Scientist: The target is phosphoglycolate phosphatase from Bacilli.

Target sequence: MKKAIIFDMDGTLFQTNLILEPALSATFDVLRTKGLWQGETPIAQYREIMGVTLPVVWETLCPMHTLEVREASNVLFHEKLIELIRNGKGALYPNAEQTLATLANDYHLYIASNGQKEYLQAIVETYKLNRFIEGTYSIQSIPSGHKSDLVRSVIEENSIQAGAVVGDRSSDIQAARDNQLFSIAVRFDFAQESELQKAHIVIDNLQEIPSALATIL

Starting minibinder: MTLDEQLEQLMAEFERYQREHGLRLGFSDQQDLEFKIQEFRKTKDPKVLQEVKDFQQLQKDNH

This is the structural model for those sequences.
Amino acid sequence: MKKAIIFDMDGTLFQTNLILEPALSATFDVLRTKGLWQGETPIAQYREIMGVTLPVVWETLCPMHTLEVREASNVLFHEKLIELIRNGKGALYPNAEQTLATLANDYHLYIASNGQKEYLQAIVETYKLNRFIEGTYSIQSIPSGHKSDLVRSVIEENSIQAGAVVGDRSSDIQAARDNQLFSIAVRFDFAQESELQKAHIVIDNLQEIPSALATIL
Amino acid sequence: MTLDEQLEQLMAEFERYQREHGLRLGFSDQQDLEFKIQEFRKTKDPKVLQEVKDFQQLQKDNH
Repeated sequence: MKKAIIFDMDGTLFQTNLILEPALSATFDVLRTKGLWQGETPIAQYREIMGVTLPVVWETLCPMHTLEVREASNVLFHEKLIELIRNGKGALYPNAEQTLATLANDYHLYIASNGQKEYLQAIVETYKLNRFIEGTYSIQSIPSGHKSDLVRSVIEENSIQAGAVVGDRSSDIQAARDNQLFSIAVRFDFAQESELQKAHIVIDNLQEIPSALATIL
Repeated sequence: MTLDEQLEQLMAEFERYQREHGLRLGFSDQQDLEFKIQEFRKTKDPKVLQEVKDFQQLQKDNH
């Protein structure tokens, strides 16, 4: 019986919050060099609007820029995120590497994420996750954009028969349930308590996963 | 209404919903939605515009 654990990336394995403000600052440094910005990077405004869509972030921070300039800033922001990752400026969550190594002894491990392929690959390469992770799957490959369909495709492609989805948001929880997998939610930086209540188990540290799986698999 | 205008209306309506209901996207969901918007702007494909709408509705349904 092929047993697997499918992990989300952002806010579950990778501390994405560590690179967001540095990437914003790096983006605005470029804008200042180009004469497109005066003064400090608007970090305080950014913090106030965390969780809106990326186009809305740029409309809010840079309302005097044209759409073309805002779109270019967003591309630059994405490039700065990847650059920061590849320069080692992010981090995995505590105990992630040890936990993945332990779980790899008994489970096949995968990543399923709404992140773009290049972004995910930068994290996988920087932290050498392919030592433990057999495949990394991006929502970019799924026309519907539904996390449940992404997880279904991982299950079908790899002939997975039992397992769990580990994630921090309701889309991860729903993806587990829709695919008859167990749902483990992590209470980390992006988690929302109302969403976590829907999971089978909620944990506060990745090292809890082996014990959690012993109660359900 | 042009397809571009429809996109702008979808974005404005979703932002308003986020404010009124306290809906916050995780960063991966922000990236996914941004990718779909950029694909629409490049292709002008009405099917991609529908994907934006469907994704926004999924977020509302899960909130």

Colleague: Every structure and binding effect we discuss is inferred by computation, not observed in an experiment.

Scientist: The first step changes the binder's L to S at position 25. This loop leucine rests against target T53, and its backbone hydrogen bonds to that of target G51. What happens?

Colleague: Computed binding goes down sharply. The variant has no reliably predicted placement on the target, so its contacts cannot be read. Serine may be too short to lean on T53 and steady the backbone pairing. The starting design remains the template, the running best on which each change is made.

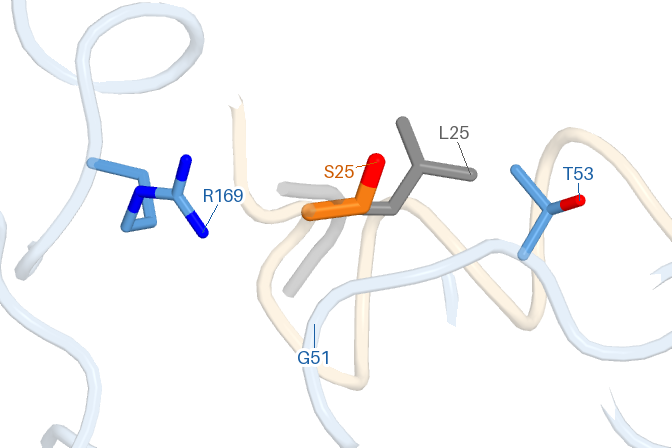
L to S at position 25 near target G51, T53 and R169, with the old side chain gray, the new one orange and target residues blue. Only one of the repeated predictions is pictured each time, with dashes for its possible hydrogen bonds; the description keeps to bonds found in a majority of the models.

Scientist: What about E to S at position 34, in the binder's second helix? The glutamate contacts target L54 and P55 and hydrogen bonds to N74.

Colleague: That ranks far higher and becomes the template. Serine keeps the L54 contact and the N74 bond while letting go of P55. Nearby, binder S28 gains a hydrogen bond to the target's G115 backbone, binder Q31 reaches L54, and binder D32 trades its I139 contact for a bond to Q116. Removing a long, charged side chain from beside nonpolar residues probably lets the helix settle more comfortably.

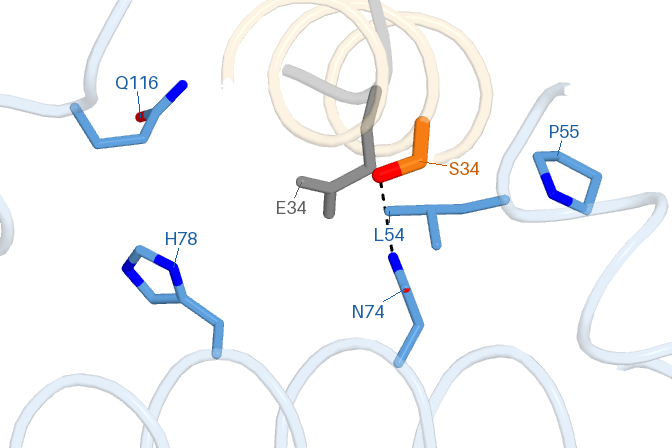
E to S at position 34, with target L54, P55 and N74.

Scientist: In the first helix, binder Q18 hydrogen bonds to the backbone of target G51. How does Q to A at position 18 fare?

Colleague: It is predicted to be harmless but brings no gain, so the template keeps glutamine. Alanine makes no lasting contact with the target, which suggests that the side-chain bond contributes little overall.

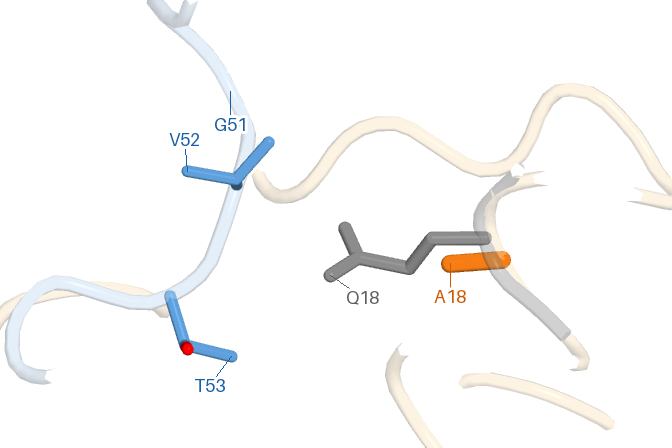
Q to A at position 18, beside target G51, V52 and T53.

Scientist: Next is F to W at position 35, in the second helix. The phenylalanine lies against target V75, H78 and Q116.

Colleague: This is predicted to impair binding, and phenylalanine stays. Tryptophan touches the same residues and adds a hydrogen bond to Q116, but binder D32 loses its own bond to Q116. The new bond may merely replace the old one, while the larger ring fits less well.

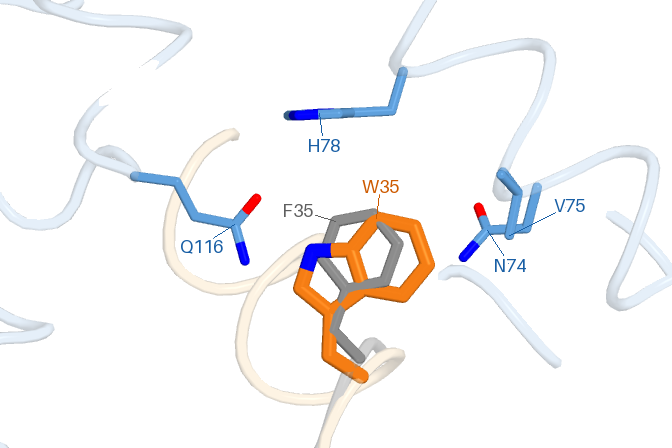
F to W at position 35, with target V75, H78 and Q116.

Scientist: And F to H at position 35, replacing that same ring against V75, H78 and Q116?

Colleague: Histidine ranks far lower and is not kept. Of those partners it holds only Q116. Binder F27 also shifts from target F77 to D10, and the binder's S28 bond to G115 and Q31 contact with L54 disappear. Taken with tryptophan, this suggests that the patch prefers a nonpolar ring of about phenylalanine's size.

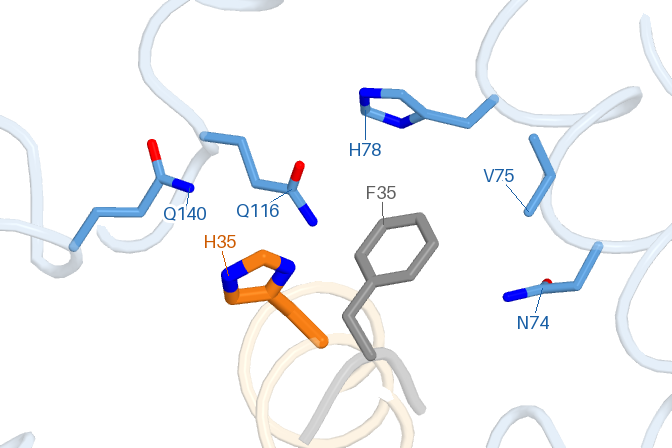
F to H at position 35, among target V75, H78, Q116 and Q140.

Scientist: Back in the loop, take L to Q at position 25, where leucine touches target T53 and pairs with the G51 backbone.

Colleague: Computed binding holds level, and the template retains leucine. Glutamine preserves both interactions. Set beside serine, it implies that enough length to reach T53 matters more here than a purely hydrophobic side chain.

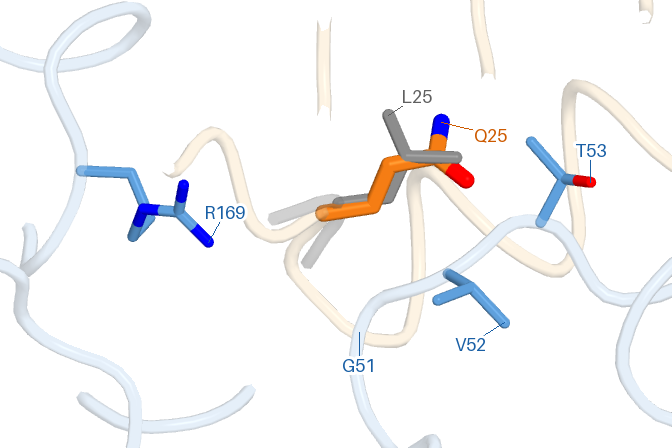
L to Q at position 25, near target G51, T53 and R169.

Scientist: In the third helix, binder L58 sits against target H146. What does L to Y at position 58 do?

Colleague: The rank is about the same, so the template is unchanged. Tyrosine still meets H146. Binder N62 gains contact with target Q174, while binder D32 gives up its Q116 bond and touches I139. These shifts may offset one another.

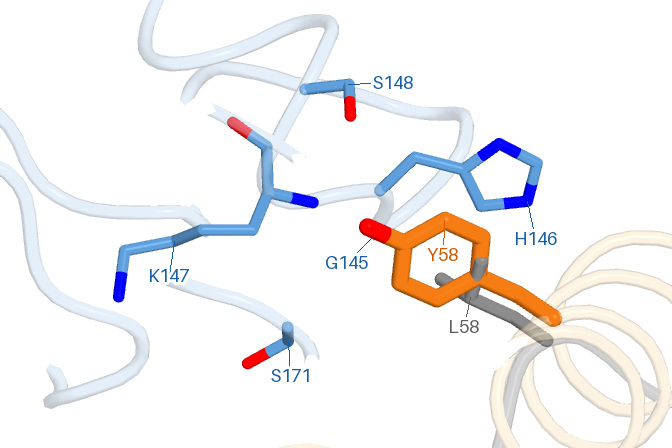
L to Y at position 58, with target G145, H146 and K147.

Scientist: How about L to A at position 58, again replacing the leucine against H146?

Colleague: Alanine is predicted to improve binding, and it joins S34 in the template. It keeps the H146 contact, yet binder F27 loses target Y119, binder L33 loses T53, and the S28 bond to G115 goes. The contacts do not explain the gain. Alanine's strong tendency to form helices might contribute, but simple crowding is doubtful because tyrosine is tolerated.

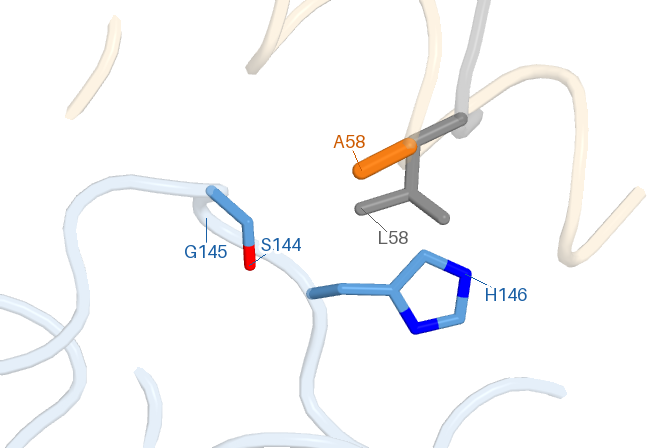
L to A at position 58, beside target S144, G145 and H146.

Scientist: The next step is D to H at position 32, in the second helix. In this template the aspartate hydrogen bonds to target Q116.

Colleague: Computed binding goes up, and histidine is carried forward. It gives up the Q116 bond and lies against target I139 and Q140. Binder F27 regains Y119 and binder F55 reaches G145, though binder Q31 leaves L54. A ring probably covers this partly nonpolar surface better than a small charged group, which is costly to remove from water.

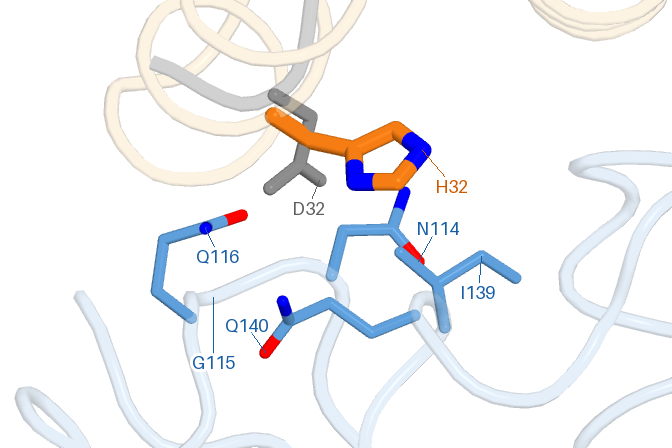
D to H at position 32, with target Q116, I139 and Q140.

Scientist: On the same helix, binder Q30 hydrogen bonds to the backbone of target V52 and touches L54. What comes of Q to W at position 30?

Colleague: It is predicted to be harmful, so glutamine remains. Tryptophan contacts target L54, V57 and F77 but lacks the V52 bond. The binder's first helix also rearranges its contacts: F14 loses target T53, E15 moves from V56 to T53, and Q18 switches from the G51 backbone to that of V52. The added nonpolar contact apparently cannot repay the lost bond and the disturbance around it.

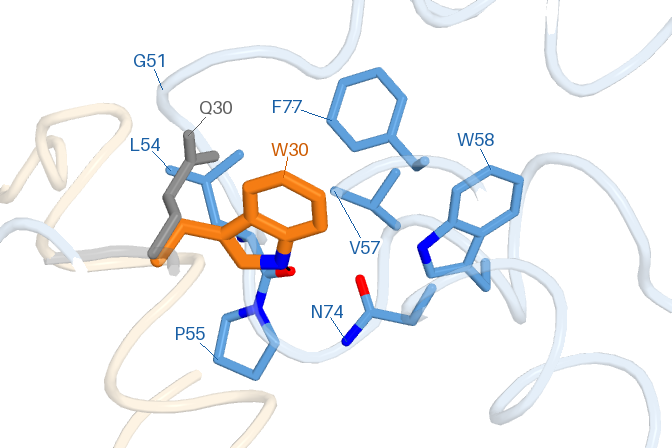
Q to W at position 30, among target L54, V57 and F77.

Scientist: Consider F to Q at position 27. This phenylalanine, early in the second helix, nestles among target T16, L20, L81 and Y119.

Colleague: The variant ranks alongside the template, which keeps phenylalanine. Glutamine holds only T16 and L20, while binder Q31 recovers its contact with L54. The ring looks well embedded, but its reach to L81 and Y119 seems dispensable.

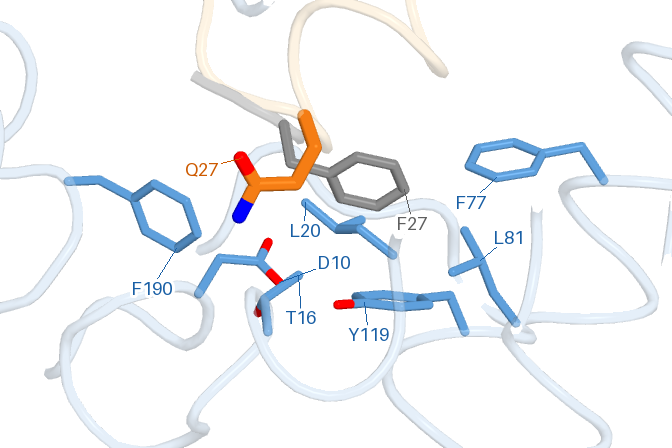
F to Q at position 27, with target T16, L20, L81 and Y119.

Scientist: One turn along, binder Q31 touches target H78, Q116 and Y119 and hydrogen bonds to the Q116 backbone. What about Q to T at position 31?

Colleague: Predicted binding hardly moves, and the change is not adopted. Threonine retains only a contact with Q116, without the bond, and binder F27 loses Y119. The contacts leave it unclear why those losses cost so little.

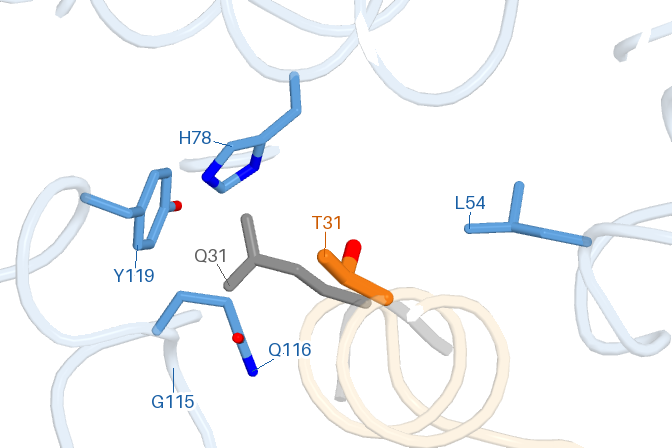
Q to T at position 31, near target H78, Q116 and Y119.

Scientist: Now N to Q at position 62, in the third helix. The asparagine rests on target S171, and its backbone hydrogen bonds to S170.

Colleague: That is predicted to be neutral, so asparagine stays. Glutamine keeps both interactions and adds target H146, while binder F35 loses V75. A bond made through the backbone plausibly survives such a similar side chain with ease.

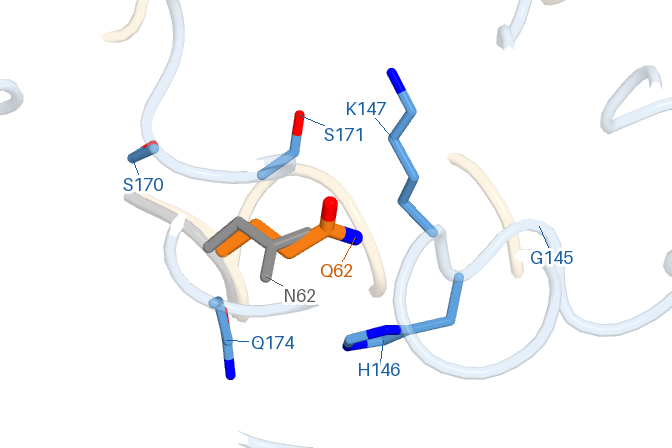
N to Q at position 62, with target H146, S170 and S171.

Scientist: Binder Q59, also in that helix, only grazes target N114 and G145. How does Q to M at position 59 compare?

Colleague: It ranks about level, leaving the template as it is. Methionine finds no persistent partner on the target, so this position probably lies at the margin of the interface.

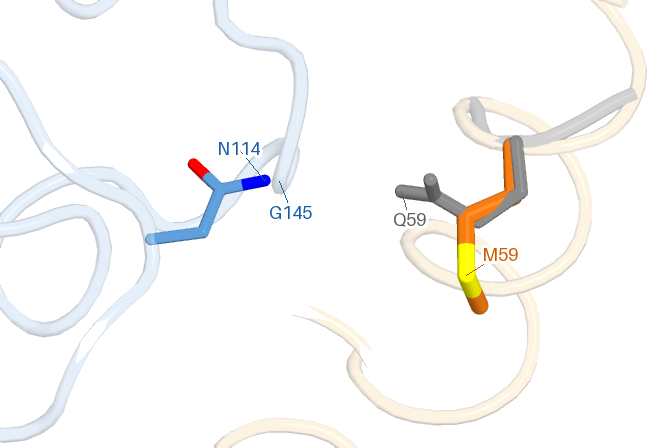
Q to M at position 59, near target N114 and G145.

Scientist: At the binder's C terminus, H63 brushes target S170 and K198. What follows from H to D at position 63?

Colleague: Computed binding is essentially unchanged, and histidine remains. Aspartate makes just a faint contact with K198. Opposite charges could attract, but no salt bridge appears, perhaps because the chain end is mobile and exposed to water.

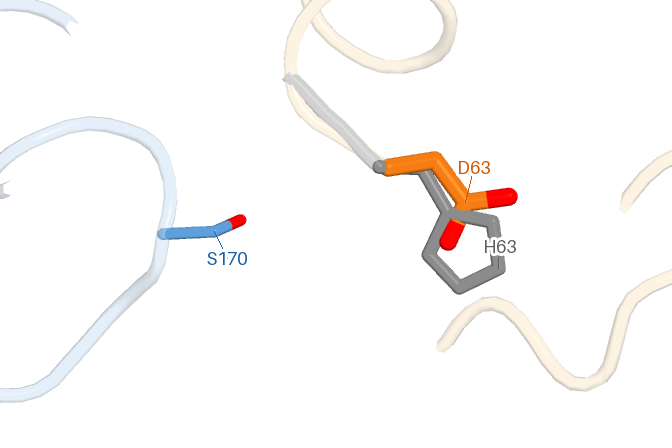
H to D at position 63, beside target S170.

Scientist: And H to N at position 63, starting from the same light contacts with S170 and K198?

Colleague: Asparagine ranks neither clearly higher nor lower, and the template stands. It too only skims K198. With histidine, aspartate and asparagine all comparable, charge seems to matter little here.

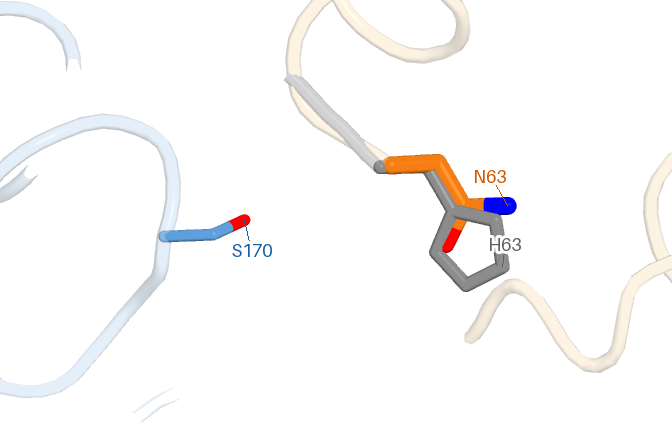
H to N at position 63, beside target S170.

Scientist: In the second helix, binder D29 hydrogen bonds to target N114. What is the effect of D to T at position 29?

Colleague: The change is predicted to be harmless, with no advantage, so aspartate is retained. Threonine also bonds to N114, while binder Q31 gains L54 and binder F27 loses Y119. A hydrogen-bonding group appears sufficient, with or without a negative charge.

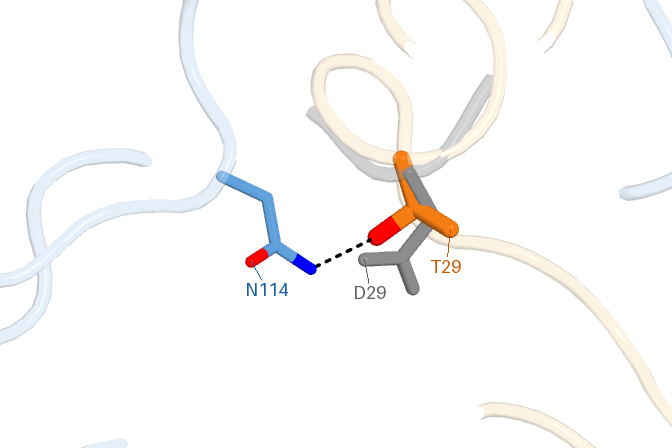
D to T at position 29, with target N114.

Scientist: Which design comes out best overall?

Colleague: The one combining E to S at position 34, L to A at position 58 and D to H at position 32. It ranks far higher than the start, and its interface is predicted with confidence.

Final sequence: MTLDEQLEQLMAEFERYQREHGLRLGFSDQQHLSFKIQEFRKTKDPKVLQEVKDFQQAQKDNH

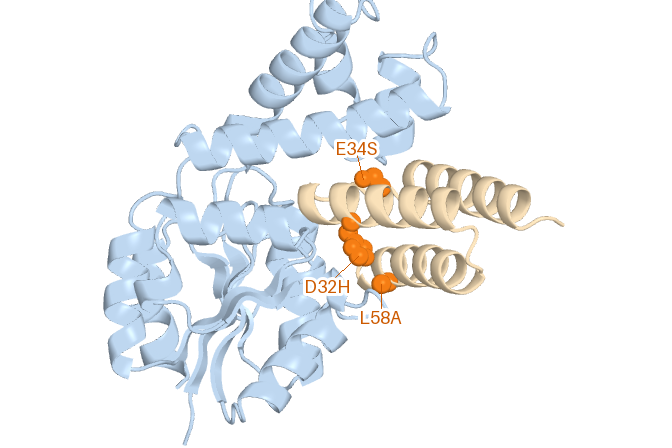
The final complex, with the target pale blue, the binder pale orange and the side chains that differ from the start as orange spheres.

Scientist: So what does this target want from a binder?

Colleague: The predictions favor an interface built around the binder's second helix. That means a small polar residue such as serine at 34, beside target L54 and N74, and phenylalanine at 35, against V75, H78 and Q116. They also favor histidine over aspartate at 32, covering I139 and Q140, and glutamine at 30, bonding to the V52 backbone.

Outside that helix, they favor leucine or glutamine at binder position 25, long enough to reach target T53 while the backbone pairs with G51, and alanine at 58, against H146. Binder positions 18, 27, 29, 31, 59, 62 and 63 tolerate the individual changes tried, even where contacts are lost. The choices to avoid, for predicted binding, are serine at 25, tryptophan at 30, glutamate at 34, and tryptophan or especially histidine at 35.